Engineer: The target is a flavodoxin from Bacillota: MKIAIRYYSKTGNTKKLADAISKVTGVPAETVDQPLTEPVDILFLGSSVYAAGVDDAVKRFVTALNKENVKKVVNFSTAALLSSTYNQIKKLLEPKQILLAEQEFHCRGSFKIMHKGRPSEEDLKAVQEFARSITGSTAG

The starting design is a 65-residue minibinder: SEEDLSYSDRILKRAFNRLEDLVEEPGASSAEILEALDEFAEYIPDDDEELLDLYRSARELYANQ

Folding the sequences together gives this model.
């Protein structure tokens, strides 16, 4: 099974989730400005939203994806007001006909004085359990 | 903790929490959310562009529902 982790993180919240997934999968977490260098079975794609839209860096990365490079995308995200980035990523992937897993992970992320301490240690443990369930890890 | 925040920050945080609860509530109307957004905006400092961007983007989203 080939796994890649790519994320965008303005203030480090989504990076914490990406690093937690990296520890479980043994795969380096890299930012979305690093293209995929080989086809993957699973791409963990991380993004954040404070207002309404995902960053242009995420949009550019998704534009370069195709179904020959990625068999399945698994979304993870942090958000201040909205619950997740899932629906925005879904809309970006639809014209490319790339499979987006129904299973996704999201949690709150610290923004200004709101959601202090998030992602918390509990959030990091939860995203690791999520990553294990996605990869079929029995070491779990 | 909330005890470590200034008075104005405590009020801002409470207004944001009310807004967040409405956004997460399945039955909340766009009108209710817009009212809570405008209440929250009363407490945004005039020079805080990140909070103003959040307000403007959210207002556009829910005004077009």
């Amino acid at each position: 099974m080939k796994i890649a982790i790519r994320y965008y993180s303005k203030t480090g919240n989504t990076k914490k989730l990406a690093d937690a997934i990296s520890k479980v999968t043994g795969v380096p977490a890299e930012t979305v400005d690093q293209p995929l260098t080989e086809p993957v079975d699973i791409l963990f794609l991380g993004s954040s939203v404070y207002a309404a839209g995902v960053d242009d860096a995420v949009k550019r990365f998704v534009t370069a994806l195709n179904k020959e490079n990625v068999k399945k995308v698994v979304n993870f995200s942090t958000a201040a007001l909205l619950s997740s980035t899932y629906n925005q990523i879904k809309k970006l992937l639809e014209p490319k006909q790339i499979l987006l897993a129904e299973q996704e992970f999201h949690c709150r992320g610290s923004f200004k004085i709101m959601h202090k301490g998030r992602p918390s240690e509990e959030d990091l443990k939860a995203v690791q359990e999520f990553a294990r369930s996605i990869t079929g890890s029995t070491a779990g | 903790s909330e005890e470590d925040l200034s008075y104005s920050d405590r009020i801002l945080k409470r207004a944001f929490n009310r807004l967040e609860d409405l956004v997460e509530e399945p039955g909340a109307s766009s009108a209710e959310i817009l009212e809570a957004l405008d209440e929250f905006a009363e407490y945004i400092p005039d020079d805080d562009e990140e909070l103003l961007d959040l307000y403007r983007s959210a207002r556009e989203l829910y005004a077009n529902q």

How does it sit?

Analyst: Its helices 1 and 3 lie mainly against target loops. Binder Phe16, Leu19 and Val23 gather around target Leu81, with Phe16 also reaching Met114, while binder Leu5 and Asp9 rest on Ile113. From helix 3, Glu50, Leu51 and Leu54 cover target Phe111, and Leu61 meets target Leu82. Salt bridges join binder Glu20 and Glu24 to Arg108, and binder Asp48 and Glu50 to Lys112. All structures and outcomes here are computed predictions, not measurements.

Engineer: What happens when L12I, L19I and E24D are made together?

Analyst: The modelled interaction gets much weaker. Originally, Leu12 grazes target Ile113, Leu19 lies against target Leu81, and Glu24 pairs with target Arg108. The mutant has no reliable placement. Branching near the backbone or a shorter acid could spoil the fit, but their effects cannot be separated. The starting design remains the running best.

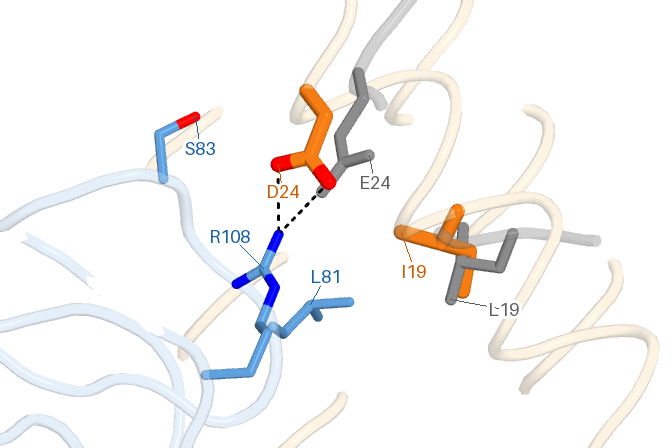
E24D and L19I near target Leu81, Ser83 and Arg108, with old side chains in gray, new ones in orange and target residues in blue. Dashes in these pictures mark polar contacts in a single prediction; the text goes by what most predictions agree on, which may be fewer bonds.

Engineer: What about D9Q, N17Y and D48E?

Analyst: These make the modelled interaction stronger, and all three enter the running best. Asn17 has no steady partner, whereas Tyr17 reaches from helix 1 to target Met114 and His115 and hydrogen-bonds to the His115 backbone. Gln9 keeps the contact with target Ile113 and Glu48 the bridge to target Lys112, though binder Glu50 loses its packing against that lysine. The tyrosine is a plausible source of the gain, but no mutant isolates it.

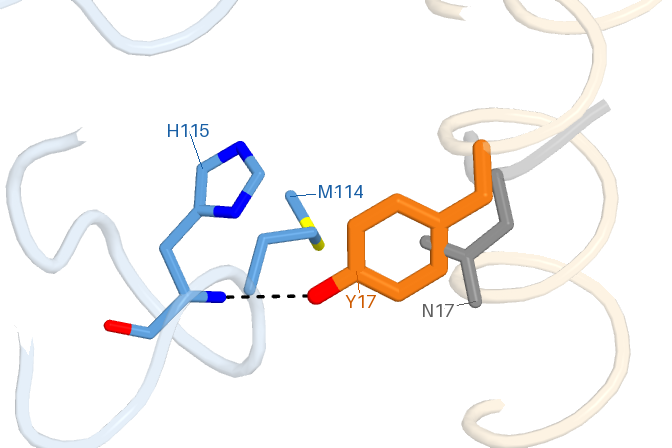
N17Y beside target Met114 and His115.

Engineer: On that design, how do Y17F, L54Q and Y62N fare?

Analyst: The modelled interaction becomes far weaker, with no dependable pose. Y17F removes the hydroxyl available for bonding to target His115. In helix 3, L54Q puts a polar amide where leucine meets target Tyr50, Ala51 and Phe111, and Y62N removes a ring that rests on target Leu82 in the running best. Any of these could contribute.

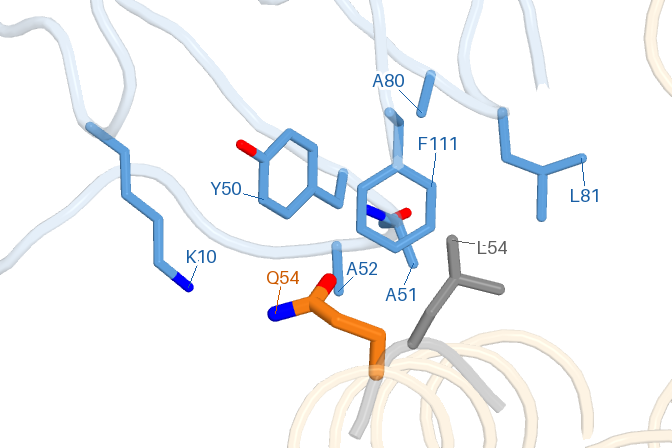
L54Q laid onto the earlier pose, with target residues including Tyr50, Ala51 and Phe111.

Engineer: And F16H alone?

Analyst: That mutation leaves the modelled interaction much weaker. Binder Phe16 nestles among target Ala80, Leu81, Met114 and His115, spanning two loops. With histidine, the binder cannot be placed with confidence. The smaller, more polar ring probably suits this largely nonpolar patch poorly.

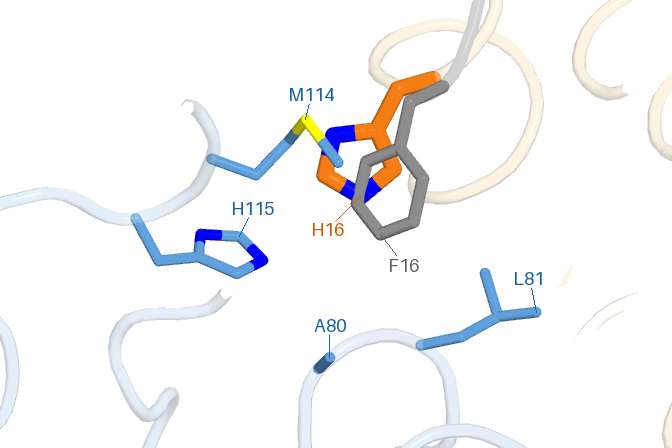
F16H superimposed on the earlier pose, among target Ala80, Leu81, Met114 and His115.

Engineer: What does D53E do in helix 3?

Analyst: The modelled interaction is essentially unchanged. Asp53 has no consistent contact, while the longer Glu53 forms a salt bridge with target Lys10, and binder Glu50 regains its packing against Lys112. An added charge pair need not help, perhaps because water competes for it. The mutation is not kept.

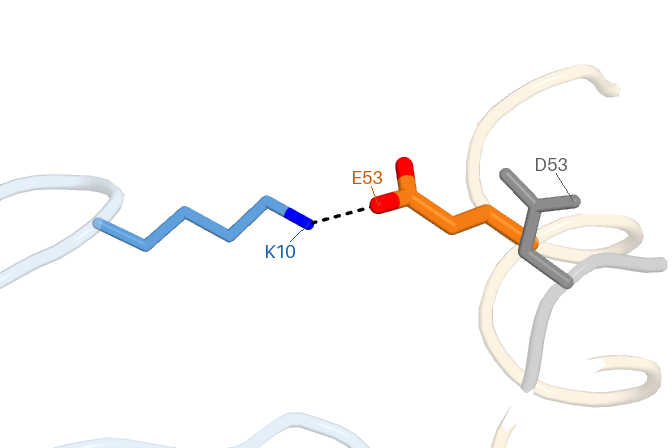
D53E beside target Lys10.

Engineer: How about V23I in helix 1?

Analyst: The strength of the modelled interaction stays about level. Both side chains lean on target Leu81, while binder Phe16 loses its contact with His115 in the mutant. The site seems to accept a slightly larger hydrocarbon without rewarding it, and Val23 stays.

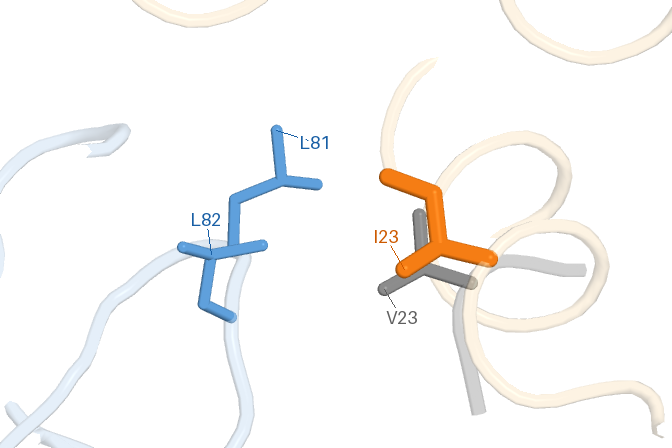
V23I next to target Leu81 and Leu82.

Engineer: Suppose K13S, F16H and L54A are combined.

Analyst: The result is a much weaker modelled interaction, and the pose is uncertain. The mutations shorten Lys13, which lies against target Met114, replace the phenyl ring spanning two target loops, and trim the leucine covering target Phe111. F16H is already damaging alone, so this says little about the other two.

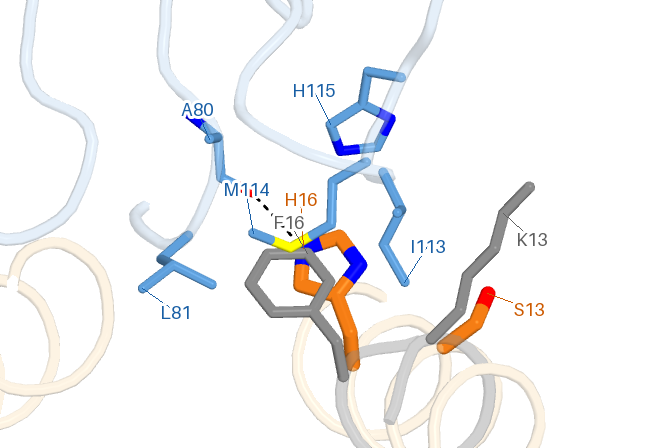
F16H and K13S near target Ala80, Leu81, Ile113, Met114 and His115.

Engineer: What if the only mutation is L54I?

Analyst: The modelled interaction gets weaker. Isoleucine touches target Tyr50, Ala51 and Phe111 just as leucine does. Elsewhere, binder Glu50 gains a bridge to Lys10 and packing against Lys112, while binder Phe16 loses His115. These contacts do not clearly explain the decline, though isoleucine's branching may fit the helix or the patch less well.

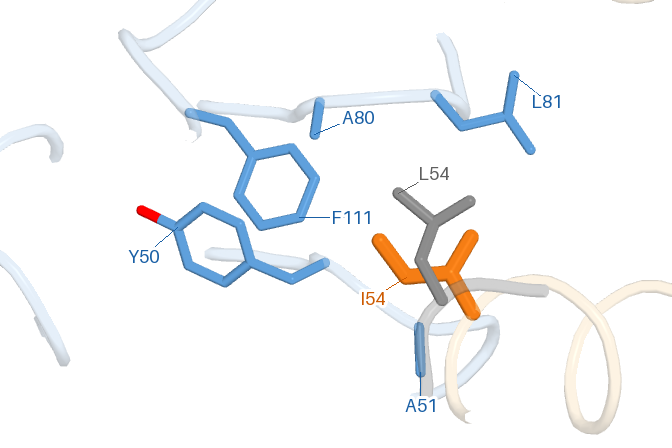
L54I among target Tyr50, Ala51, Ala80, Leu81 and Phe111.

Engineer: How does L12K turn out?

Analyst: It makes the modelled interaction far weaker. Leu12, in helix 1, only brushes target Ile113, yet the lysine mutant has no trustworthy pose. So slight a contact hardly explains that. The leucine may support the binder's own fold, where a charge would be costly.

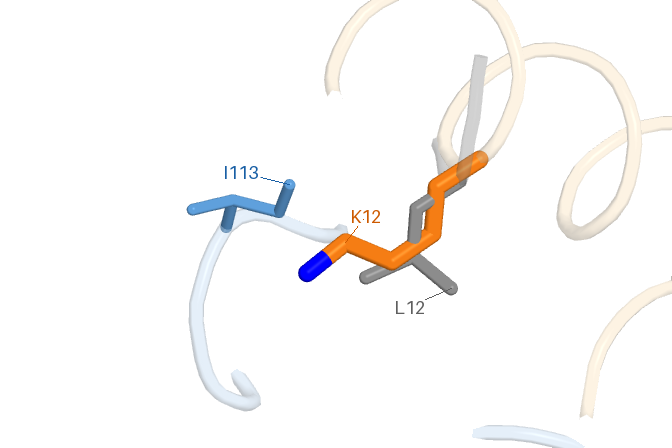
L12K placed on the earlier pose, near target Ile113.

Engineer: And V23Q?

Analyst: The modelled interaction weakens sharply. Glutamine trades valine's packing against target Leu81 for a hydrogen bond to that residue's backbone, and binder Glu50 loses contact with Phe111. Since isoleucine is tolerated here, nonpolar coverage of Leu81 appears to be worth more than the new bond.

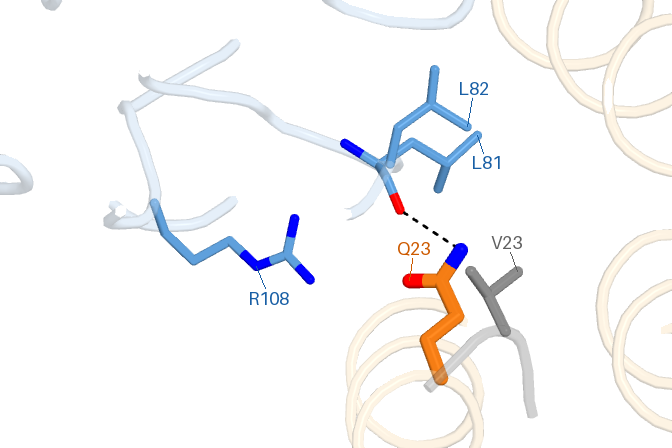
V23Q with target Leu81, Leu82 and Arg108.

Engineer: What comes of L5V, L51P and A58G?

Analyst: Together they give a much weaker modelled interaction with no settled pose. In the running best, the loop residue Leu5 touches target Ile113, Leu51 lies against target Phe111 and Lys112, and Ala58 skims target Ala51 and Leu81. All three side chains shrink, and proline and glycine could also destabilize helix 3, but no single cause can be picked out.

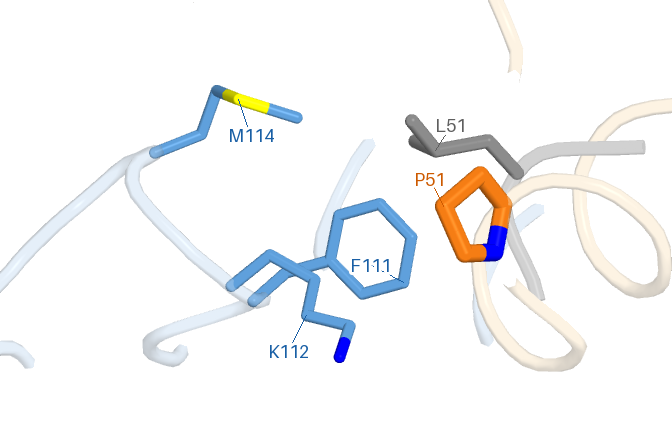
L51P near target Phe111, Lys112 and Met114.

Engineer: What does A58V do by itself?

Analyst: The modelled interaction gets much stronger, and this mutant becomes the running best. Where alanine scarcely reaches target Ala51 and Leu81, valine sits against Ala52 and Leu81. Its extra methyl groups probably fill a nonpolar gap between those loops, outweighing binder Leu54's lost contact with target Tyr50.

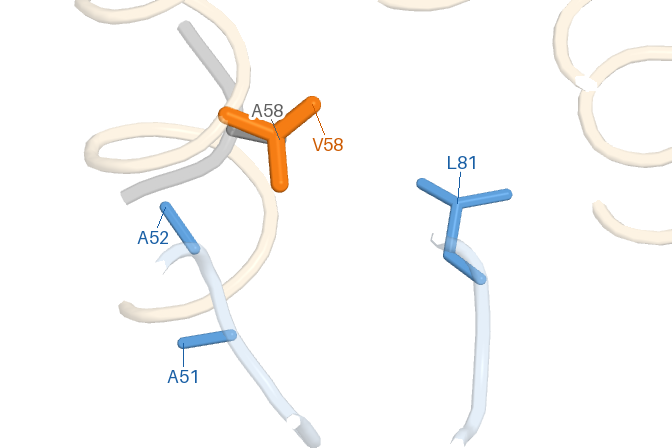
A58V beside target Ala51, Ala52 and Leu81.

Engineer: With Val58 in place, how does F16H fare?

Analyst: The modelled interaction is again much weaker. His16 keeps target Met114 and His115 and hydrogen-bonds to the latter, but gives up Ala80 and Leu81. Binder Tyr17 loses its Met114 contact and backbone bond, and binder Leu5 leaves Ile113. New contacts from binder Val23, Leu51 and Val58 do not compensate, suggesting that phenylalanine's reach across both loops matters.

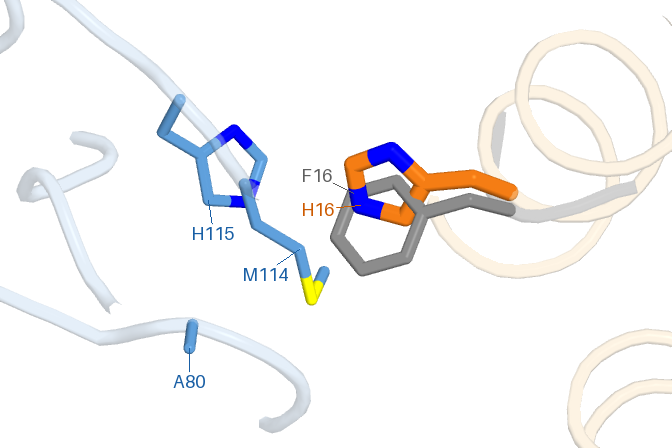
F16H with target Ala80, Met114 and His115, the old binder laid onto the new pose.

Engineer: What about K13S, D53E and L54A together?

Analyst: They make the modelled interaction far weaker, and the binder sits differently. Lys13 grazes target Ile113 and Met114, whereas Ser13 touches target Ala51 and bonds to its backbone. Position 54 goes from covering target Ala51, Leu81 and Phe111 to brushing Met114 and His115, and position 53 loses its faint contact with Ala51. Removing the leucine may unseat helix 3, though this mutant cannot establish that.

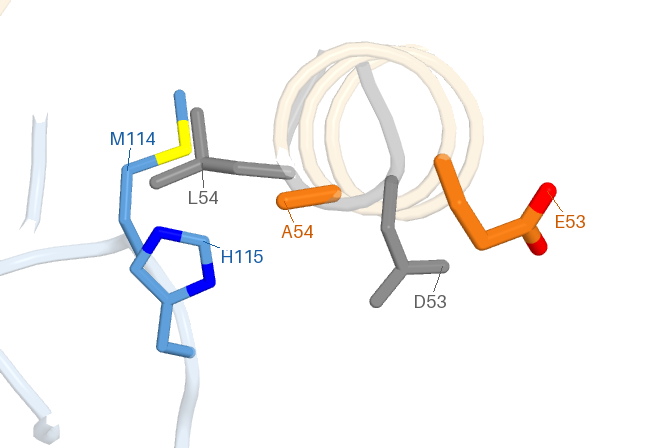
L54A and D53E with target Met114 and His115, the old binder superimposed on the new pose.

Engineer: How does L61Y compare?

Analyst: The modelled interaction comes out weaker. Either residue meets target Leu82 from helix 3. Binder Leu54, Ser57 and Val58 gain contacts with target Tyr50, Ala51 and Leu82 respectively, while binder Leu51 loses Lys112. The bulkier ring may shift the helix, but the contacts give no clear cause.

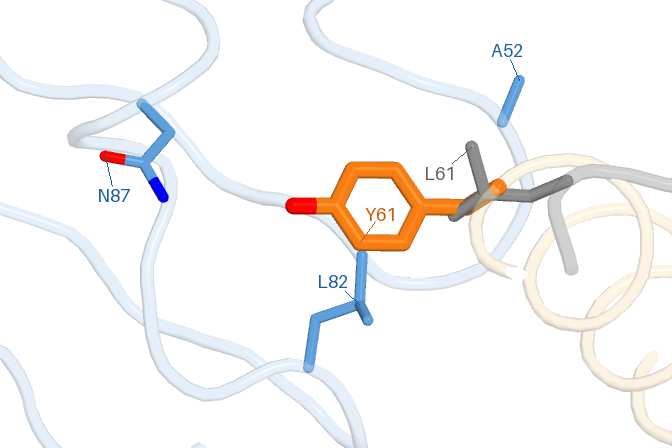
L61Y near target Ala52, Leu82 and Asn87.

Engineer: And L54A on its own?

Analyst: A much weaker modelled interaction follows, with no reliable placement. Leu54 links target Ala51, Leu81 and Phe111, and alanine is presumably too short to do so. Together with L54I, this suggests that both size and shape matter here.

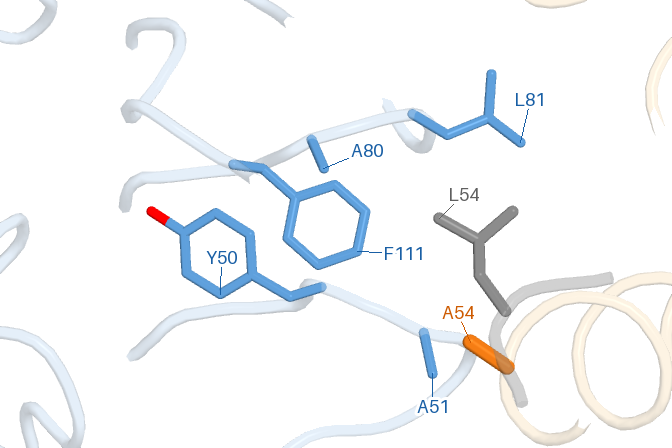
L54A laid onto the earlier pose, among target Tyr50, Ala51, Ala80, Leu81 and Phe111.

Engineer: What is the effect of L51I?

Analyst: The modelled interaction holds about steady. Isoleucine preserves leucine's contacts with target Phe111 and Lys112, so this helix 3 site seems less particular about branching than position 54. The running best keeps Leu51.

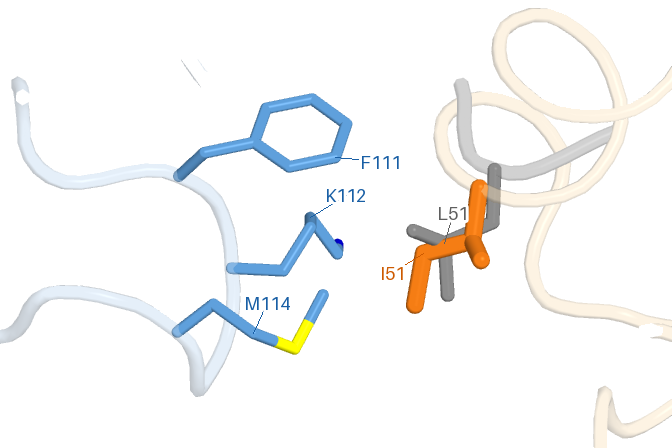
L51I beside target Phe111, Lys112 and Met114.

Engineer: How about E48Y, in the loop before helix 3?

Analyst: The modelled interaction gets far weaker. Tyrosine rests against target Lys112 but cannot replace glutamate's salt bridge, and binder Leu51 swaps its Lys112 contact for Met114. Both aspartate and glutamate form the bridge, so negative charge is probably what counts here.

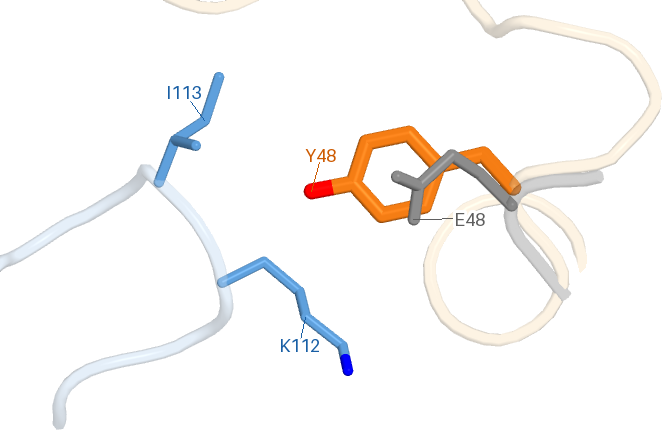
E48Y next to target Lys112 and Ile113.

Engineer: Which design is best overall?

Analyst: The one carrying D9Q, N17Y, D48E and A58V, with a confidently predicted interface and a much stronger modelled interaction than the start: SEEDLSYSQRILKRAFYRLEDLVEEPGASSAEILEALDEFAEYIPDDEEELLDLYRSVRELYANQ

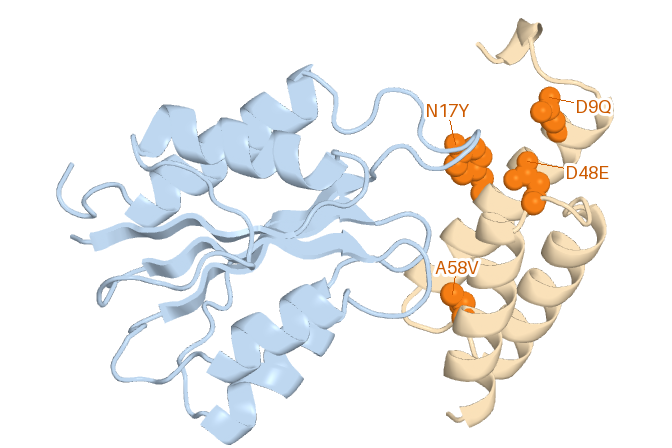
The whole final complex, with the target pale blue, the binder pale orange and the side chains changed by D9Q, N17Y, D48E and A58V as orange spheres.

Engineer: What does this target want from a binder?

Analyst: The predictions favor closely fitted nonpolar side chains around target Leu81: phenylalanine at binder position 16, leucine at 54, valine at 58, and valine or isoleucine at 23. Leucine or isoleucine at 51 covers target Phe111, and leucine is preferred to tyrosine at 61, against target Leu82.

Around that patch, they favor an acid at binder position 48 for target Lys112. The best design also has Glu20 and Glu24 paired with target Arg108, Leu19 against target Leu81, and Tyr17 bonded to the backbone of target His115, although their individual contributions are not isolated.

The predictions argue against histidine at 16, glutamine at 23, a shorter or differently branched side chain at 54, and lysine at 12. A new hydrogen bond does not make up for lost nonpolar packing at 16 or 23. The clearest predicted gain comes from modestly enlarging a small side chain that already faces the target's nonpolar surface.